# Fitting a nanobody to a helix, a strand and their neighbouring loops

How does one protein grip a surface that mixes greasy side chains, charged groups and exposed backbone? Covering hydrophobic groups is generally favourable, but polar groups stripped of water need new partners. That is the problem at this site on the acetate CoA/acetoacetate CoA-transferase alpha subunit from Eubacteriales.

The target sequence: MDKVVSIDRALEKLHDGLTILIPGFVNTGVPETLIKGVIDKGYTNLNVISNNTSIKGRGIGLLVHENRIRHITCSHIGSNTETVEKVVAGEIDVTFVPQGTLCERVRAGGAGIGGILTPTGLGTPIAEGKPVIEVDGKKYLLEKPLHADVAFIHAWKADKMGNLVYRRTARNFNQIFATAADLVIVEAEEIVEVGALDPDVIHTPGCLVDMIVRA

The starting nanobody: AVQLQASGGGFVQPGGSLRLSCAASGFTSSLKMMGWFRQAPGKEREFVSYIDVIEGDPYYEDSVKGRFTISRDNSKNTVYLQMNSLRAEDTATYYCAALSQIPGTDRVERYWGQGTQVTVSS

Folding the sequences together gives this model.
């Protein structure tokens, strides 16, 4: 089973208005080839879930610049002043989720779990309107899972069956985001034959991956 | 709701300084960011500077870096823009803006203050 396709074939089934998980920590581990492909295809009104919006002129910042984003769910927007400008102007909507909570909500979405219990936000305005659940005398906020239509993943190496290896800090949100979408599209820096990856170092099993393009 | 009151504008000669203030009132515990935008006659509103209310990190548009300093007084929910080495191109109406999380939701609301005029001329 060979999951390697052209960038054009990988993106042809996408459409406007999709919810997309895009990993990366500022400018590290960002699937820039897939992002540029979205721009080339002209897709718009996207709902992006990511930790941040990269930086001006790079990564997710290209989608911001080209006005392809309707809504961003993220932990911060400070690394990209164009995002701040467009959010304040009303051109992009934003939902802020603390980084740890974002990570756990995506993990729950990938596991098919109905939510997480966290003490984060108790006693603050972000707790208003959210269920408070008491377990063994301790109070928690119930946070709903996050799941997307598509995940874009940047891998260091992929075999043709979709087994992935990430490199150090470029792993960041890639591994978790790969679990939480209906369609998982990977850009890989290197594509190898099945069996060429050491099975003890595979970070993402190929059963989670639908398509692979060369980064 | 959050209300923003901007002040401190005025006339100044090139090379001079002004300090703008923006006081936030109302429901301020959910503030995420506060900052400044400006609009010159015949131009679109442009970003000047903002500060992350939680982390305290300042950010600046390239054209004002090194000349403008944004700061915040947490005890008064007030943001300041210290504008030094002012130039004719800094002439504009300066608007305070804020982002706040709506209580009980993940949604963010946008707030604008009244403008304060800054005029840099001989």

Every structure here is predicted, and every binding outcome is inferred from those structures rather than measured. Numbering runs sequentially along each chain, not by an antibody scheme. Each candidate edits the running best, initially the starting nanobody, in its binding loops: CDR1, CDR2 or CDR3.

## 1. S29D/L99D

Predicted affinity decreases sharply with S29D/L99D. Ser29 in CDR1 only grazes target Pro125, whereas Leu99 in CDR3 rests against target Val87 and Val88. With two aspartates, the model cannot place the binder reliably. Charge against the valines is a plausible cause, though the edits are not separated.

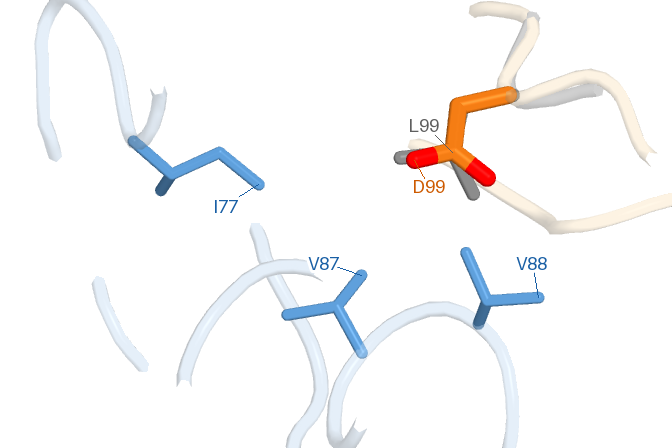
L99D, laid onto the earlier pose, with the old side chain gray, the new one orange and target Ile77, Val87 and Val88 blue. The close-ups each come from a single predicted structure, whose polar contacts are dashed; the text follows the consensus of the predictions, so the two can differ.

## 2. F27E/D106T

F27E/D106T leaves predicted affinity about the same. CDR1 position 27 makes no consistent contact with either side chain. In CDR3, Asp106 leans on target Thr95, while Thr106 makes a backbone hydrogen bond with it, apparently an even trade. Neither edit is kept.

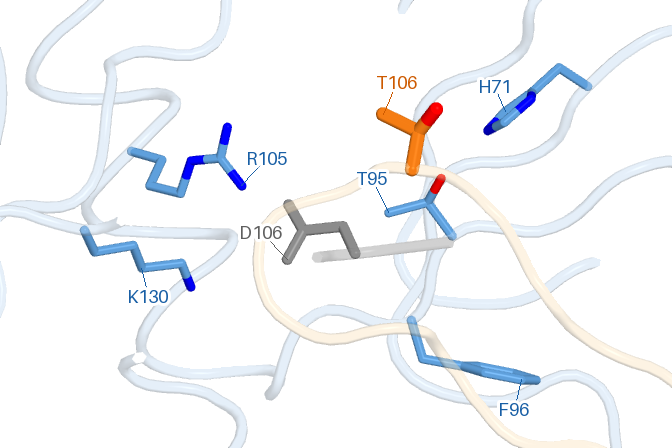
D106T near target Thr95 and Phe96.

## 3. L99I/R110A

L99I/R110A comes out behind in the prediction. Binder Ile99 still covers both target valines. CDR3's Arg110, however, supplies a salt bridge to target Asp93 and hydrogen bonds to the target backbone at Val87 and Ile92, while Ala110 merely touches Val88. Binder Arg107 takes over the salt bridge, but the remaining losses may outweigh it.

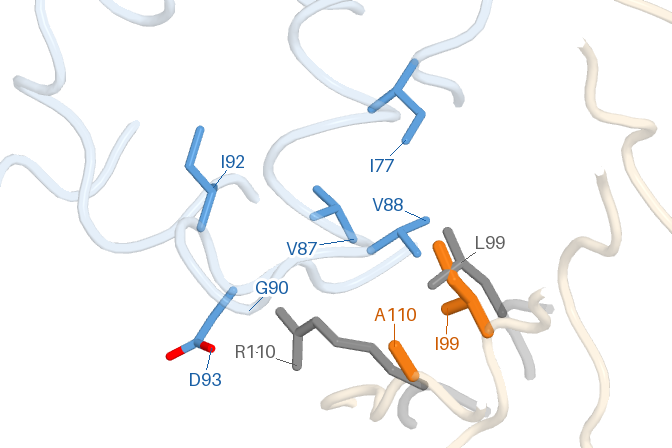
L99I/R110A beside target Val87, Val88 and Asp93.

## 4. R110W

With R110W alone, predicted affinity is lower. Tryptophan keeps contact with target Val87 and Val88 but gives up arginine's polar bonds. Binder Leu99 also loses both valines, suggesting that the bulky ring crowds its neighbour.

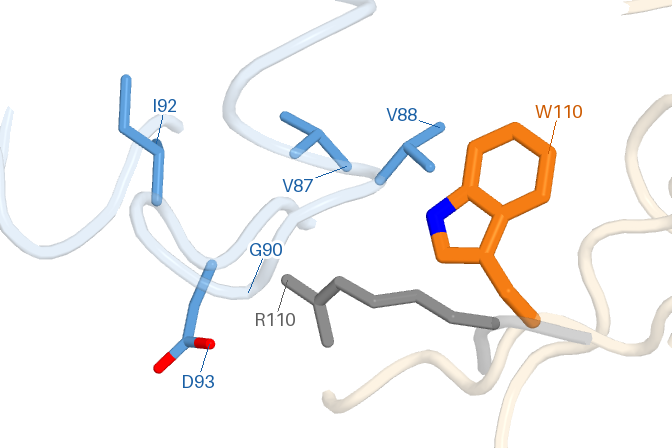
R110W beside target Val87, Val88 and Asp93.

## 5. D106G/R110V

The modelled interface improves with D106G/R110V, which becomes the running best. Binder Val110 gives up arginine's polar bonds but still meets target Val87 and Val88. Two backbone-to-backbone hydrogen bonds appear, joining binder Gly106 to target Phe96 and binder Val108 to target Val94, while one between binder Gly104 and target Glu128 disappears. Pairing CDR3 with the target strand may pay for the losses, although neither edit can claim the gain alone.

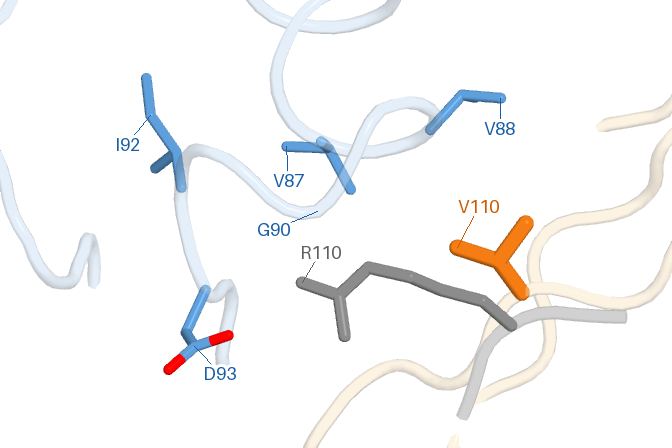
R110V beside target Val87, Val88 and Asp93.

## 6. G106N

Predicted affinity decreases with G106N. Asparagine preserves the backbone bond to target Phe96 and adds contact with Thr95, but binder Pro103 leaves target Pro125 and Glu128. Glycine's conformational freedom may help the loop reach both regions.

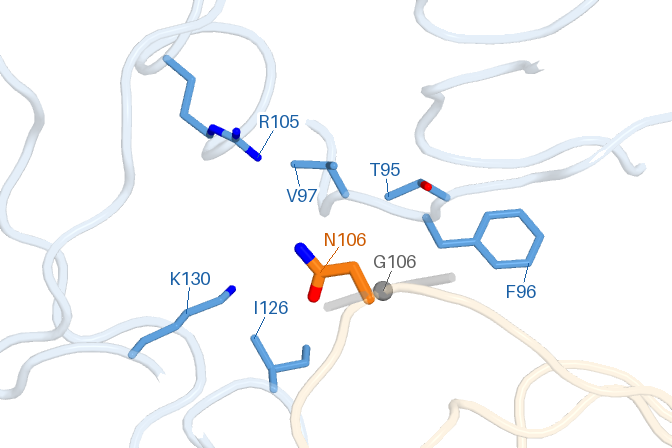
G106N near target Thr95 and Phe96.

## 7. G106A

G106A falls far behind in the prediction. Alanine only brushes target Val94 and Thr95, the binder shifts, and CDR3's backbone bonds to target Val94, Phe96 and Pro125 all vanish. This again suggests a role for glycine's flexibility, but size alone cannot explain why alanine fares worse than asparagine.

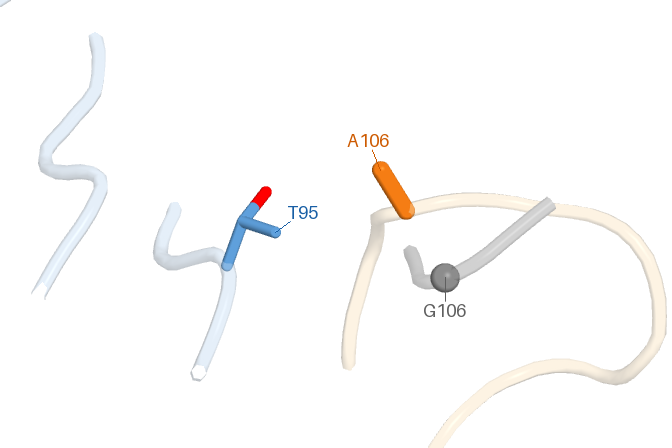
G106A near target Thr95, with the old binder laid onto the new pose.

## 8. V108Y

The V108Y candidate is less likely to bind, by the model. Like valine, tyrosine at this CDR3 position contacts target Val94 and Phe96, but the pose moves and the backbone bond to Val94 is lost. A compact side chain probably lets the two backbones approach more easily.

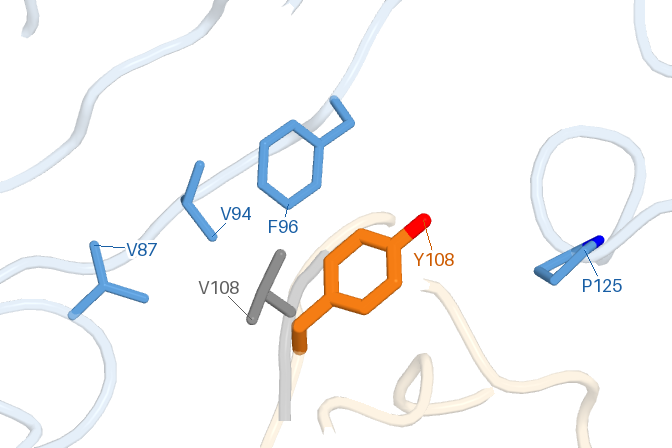
V108Y near target Val94 and Phe96.

## 9. Y50R/T105F

Predicted affinity is much lower with Y50R/T105F. Tyr50 in CDR2 hydrogen bonds to the backbone of target Gly78 and lies against Thr81 and Val84, while Thr105 in CDR3 hardly reaches target Thr95. The edited binder finds no dependable pose. Either new charge near the helix or new bulk in CDR3 could be responsible.

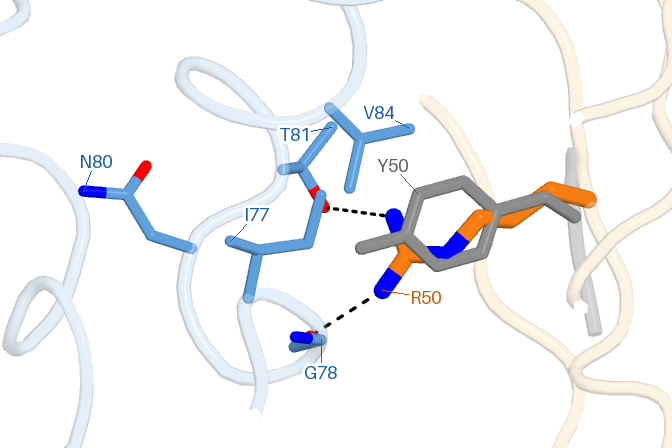
Y50R with target Gly78, Thr81 and Val84.

## 10. Y59H

Y59H comes out roughly level in the prediction and is not kept. In CDR2, Tyr59 touches target Gly78 and Thr81, whereas histidine retains only Thr81. The smaller ring seems sufficient here.

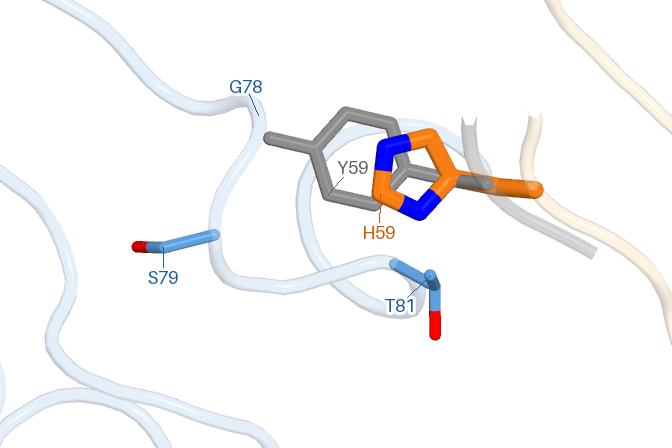
Y59H near target Gly78, Ser79 and Thr81.

## 11. Y50G/R107F

Predicted affinity holds about steady with Y50G/R107F. Binder Gly50 loses tyrosine's contacts, and CDR3 position 107 exchanges a salt bridge with target Asp93 for packing against target His71. New contacts from binder Phe47 and Tyr59 may compensate. Tyr50 appears dispensable in this combination, but the running best stands.

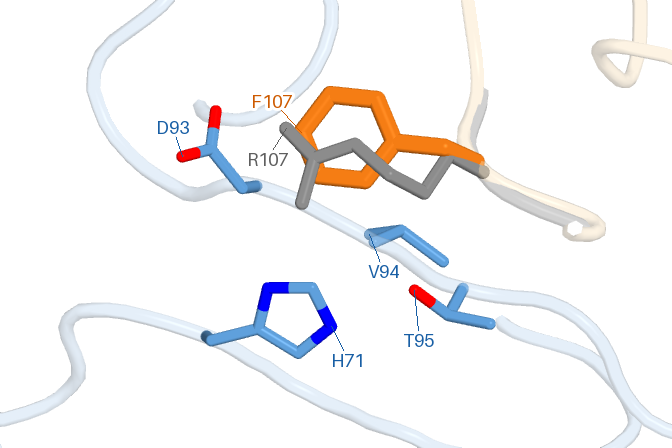
R107F near target His71 and Asp93.

## 12. K32G/R107Y

The modelled interface deteriorates badly with K32G/R107Y. Lys32 in CDR1 lies against target Phe96, a contact glycine cannot supply. Binder Tyr107 replaces the salt bridge to target Asp93 with a hydrogen bond and also touches His71. Since the previous candidate tolerates a ring at 107, suspicion falls on Gly32, without proof.

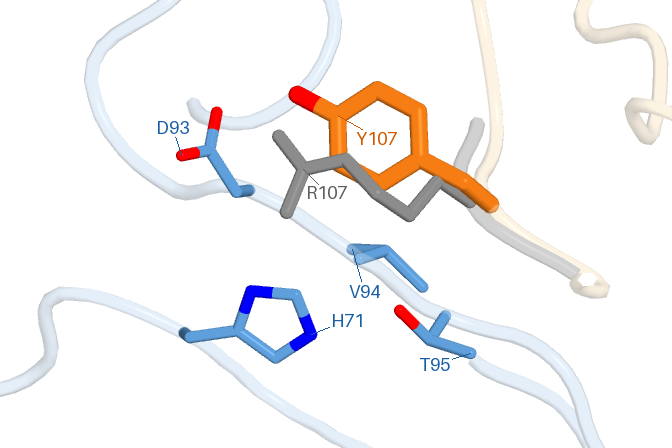
R107Y near target His71 and Asp93.

## 13. Q101L/T105D

Q101L/T105D makes little difference to predicted affinity and is set aside. In CDR3, Gln101 hydrogen bonds to the backbone of target Phe96, while leucine packs against that residue instead. Binder position 105 remains peripheral. The new packing may offset both that lost bond and another, between binder Val108 and target Val94.

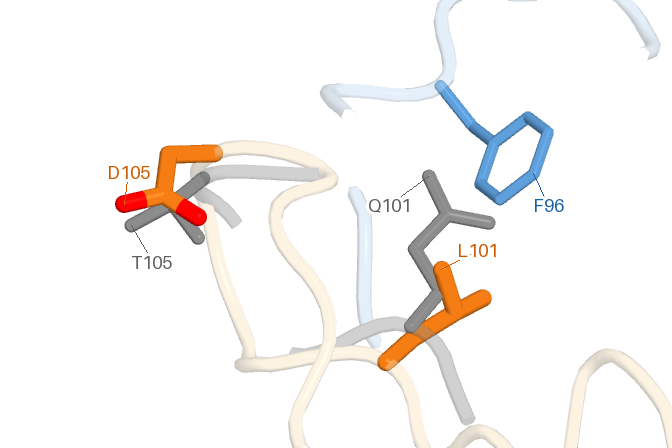
Q101L/T105D around target Phe96.

## 14. K32Y

With K32Y, the nanobody is about as likely to bind, by the model. Tyrosine maintains contact with target Phe96 and adds packing and a hydrogen bond at target Ile77. Binder Met33 loses Ile77, however, perhaps cancelling the benefit. Lysine stays.

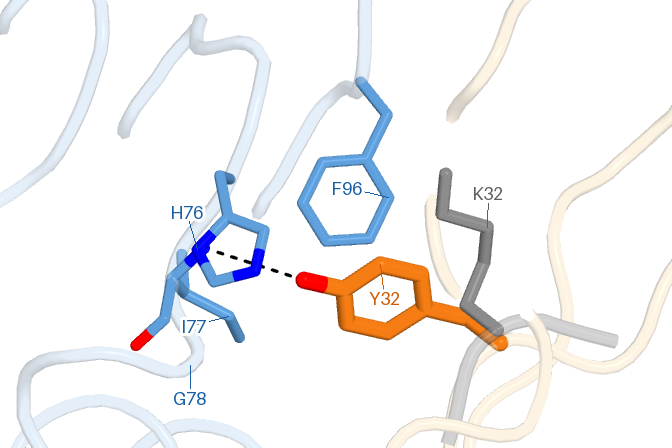
K32Y near target Ile77 and Phe96.

## 15. K32R

Predicted affinity increases with K32R. Arginine still rests on target Phe96 and adds a hydrogen bond to the backbone of target Ser75. Its long stem and polar tip probably serve both partners without displacing a neighbour. Arg32 joins the running best.

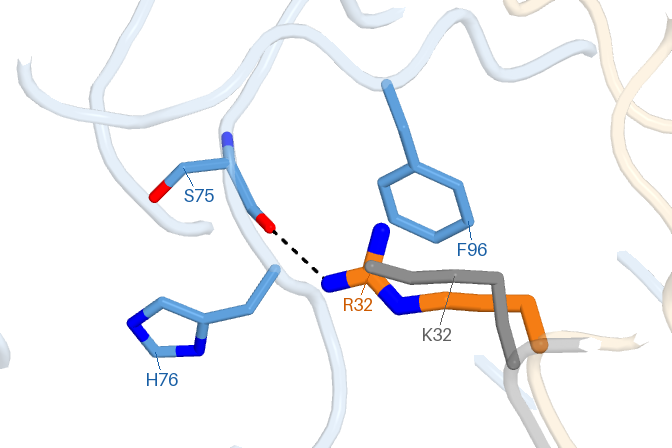
K32R near target Ser75, His76 and Phe96.

## 16. M33I/L99I

M33I/L99I comes out ahead in the prediction, and both edits carry forward. In CDR1, Ile33 keeps methionine's contact with target Val84 but drops Ile77. Binder Ile99 reaches target Val87 and Val88, where leucine in this background reaches only Val87. Framework Phe47 gains a backbone hydrogen bond with target Glu85, while binder Arg107 loses a bond to target His71.

The branched side chains may seat the binder better on the helix. L99I also appears in candidate 3, which falls behind, so a paired result is a poor verdict on either member.

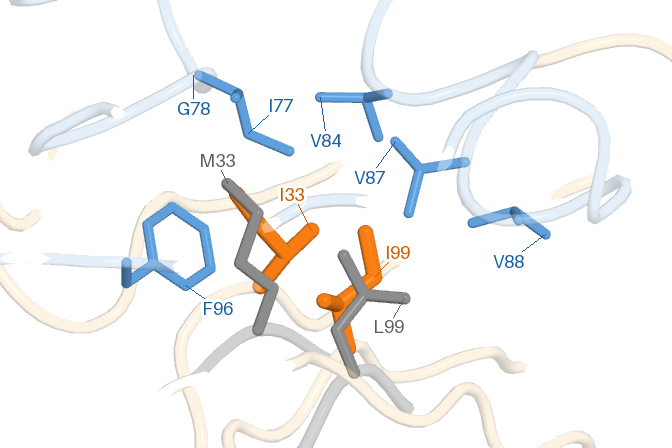
M33I/L99I beside target Val84, Val87 and Val88.

## 17. Q101L/R107H

The modelled interface deteriorates with Q101L/R107H. Binder position 101 moves from target Phe96 to Ile126, while histidine at 107, like arginine in this background, only skims the target. Framework Phe47 loses its bond with target Glu85. That loss or the departure from Phe96 may explain the decline.

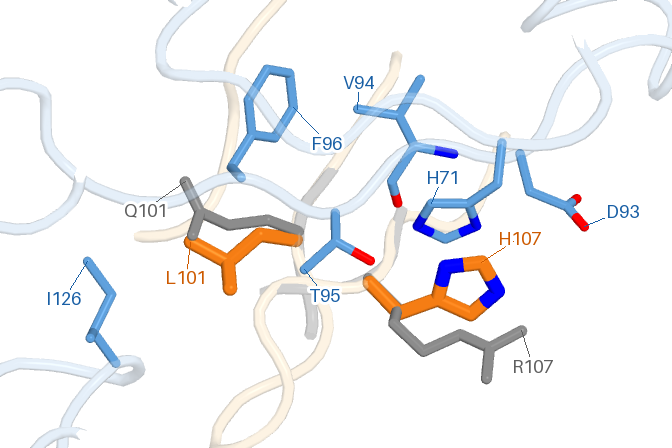
Q101L/R107H with target His71, Asp93, Phe96 and Ile126.

## 18. P103N/G104S

Predicted affinity is essentially unchanged with P103N/G104S. In CDR3, Asn103 keeps proline's contact with target Pro125 and swaps Glu128 for Ile126. Binder Ser104 touches target Glu128 but lacks glycine's backbone bond to Pro125. This stretch seems to allow alternative arrangements, and neither edit is adopted.

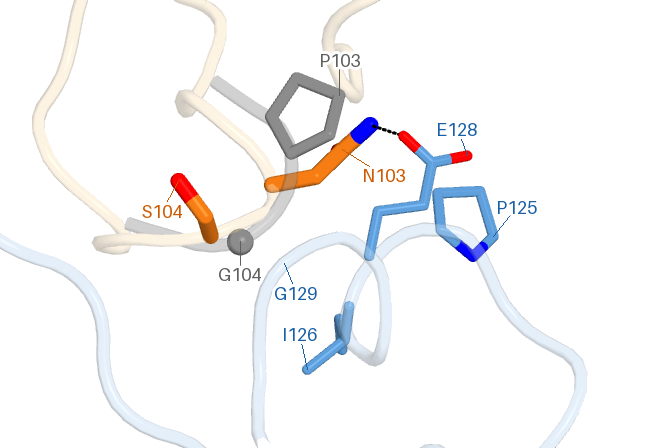
P103N/G104S near target Pro125, Ile126 and Glu128.

## What this target wants

The overall best is candidate 16, carrying K32R/M33I/L99I/D106G/R110V. Its predicted affinity is much higher than that of the start, and its interface is modelled with confidence.

The final sequence: AVQLQASGGGFVQPGGSLRLSCAASGFTSSLRIMGWFRQAPGKEREFVSYIDVIEGDPYYEDSVKGRFTISRDNSKNTVYLQMNSLRAEDTATYYCAAISQIPGTGRVEVYWGQGTQVTVSS

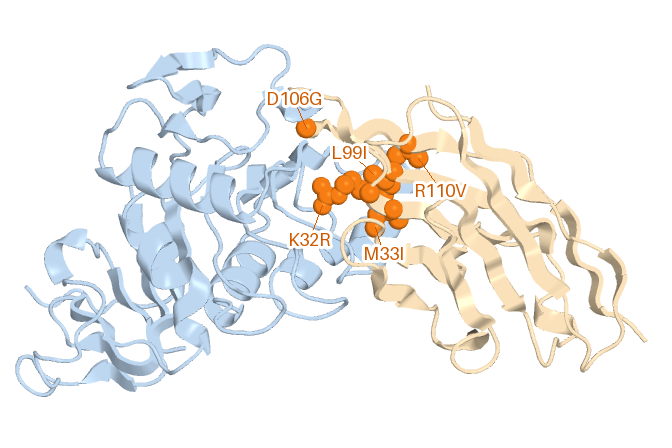
The final complex, with the target pale blue, the binder pale orange and side chains that differ from the start as orange spheres.

On the target helix, the predictions favor hydrophobic cover. Binder Ile33 meets target Val84, and binder Ile99 and Val110 share target Val87 and Val88. Framework Phe37, Phe47 and Trp112, never varied, add aromatic contacts, alongside the more negotiable Tyr50 and Tyr59 of CDR2.

Along the target strand, they favor backbone pairing, with glycine at binder position 106 and compact valine at 108. Binder position 32 suits a side chain long enough to reach target Phe96, and arginine, which also bonds to target Ser75, does best among those tried.

The clearest things to avoid in the binder, by the model, are a side chain at 106 and a large ring at 108 or 110. Aspartate at 99, arginine at 50 and glycine at 32 also look risky, though each is seen only alongside another edit.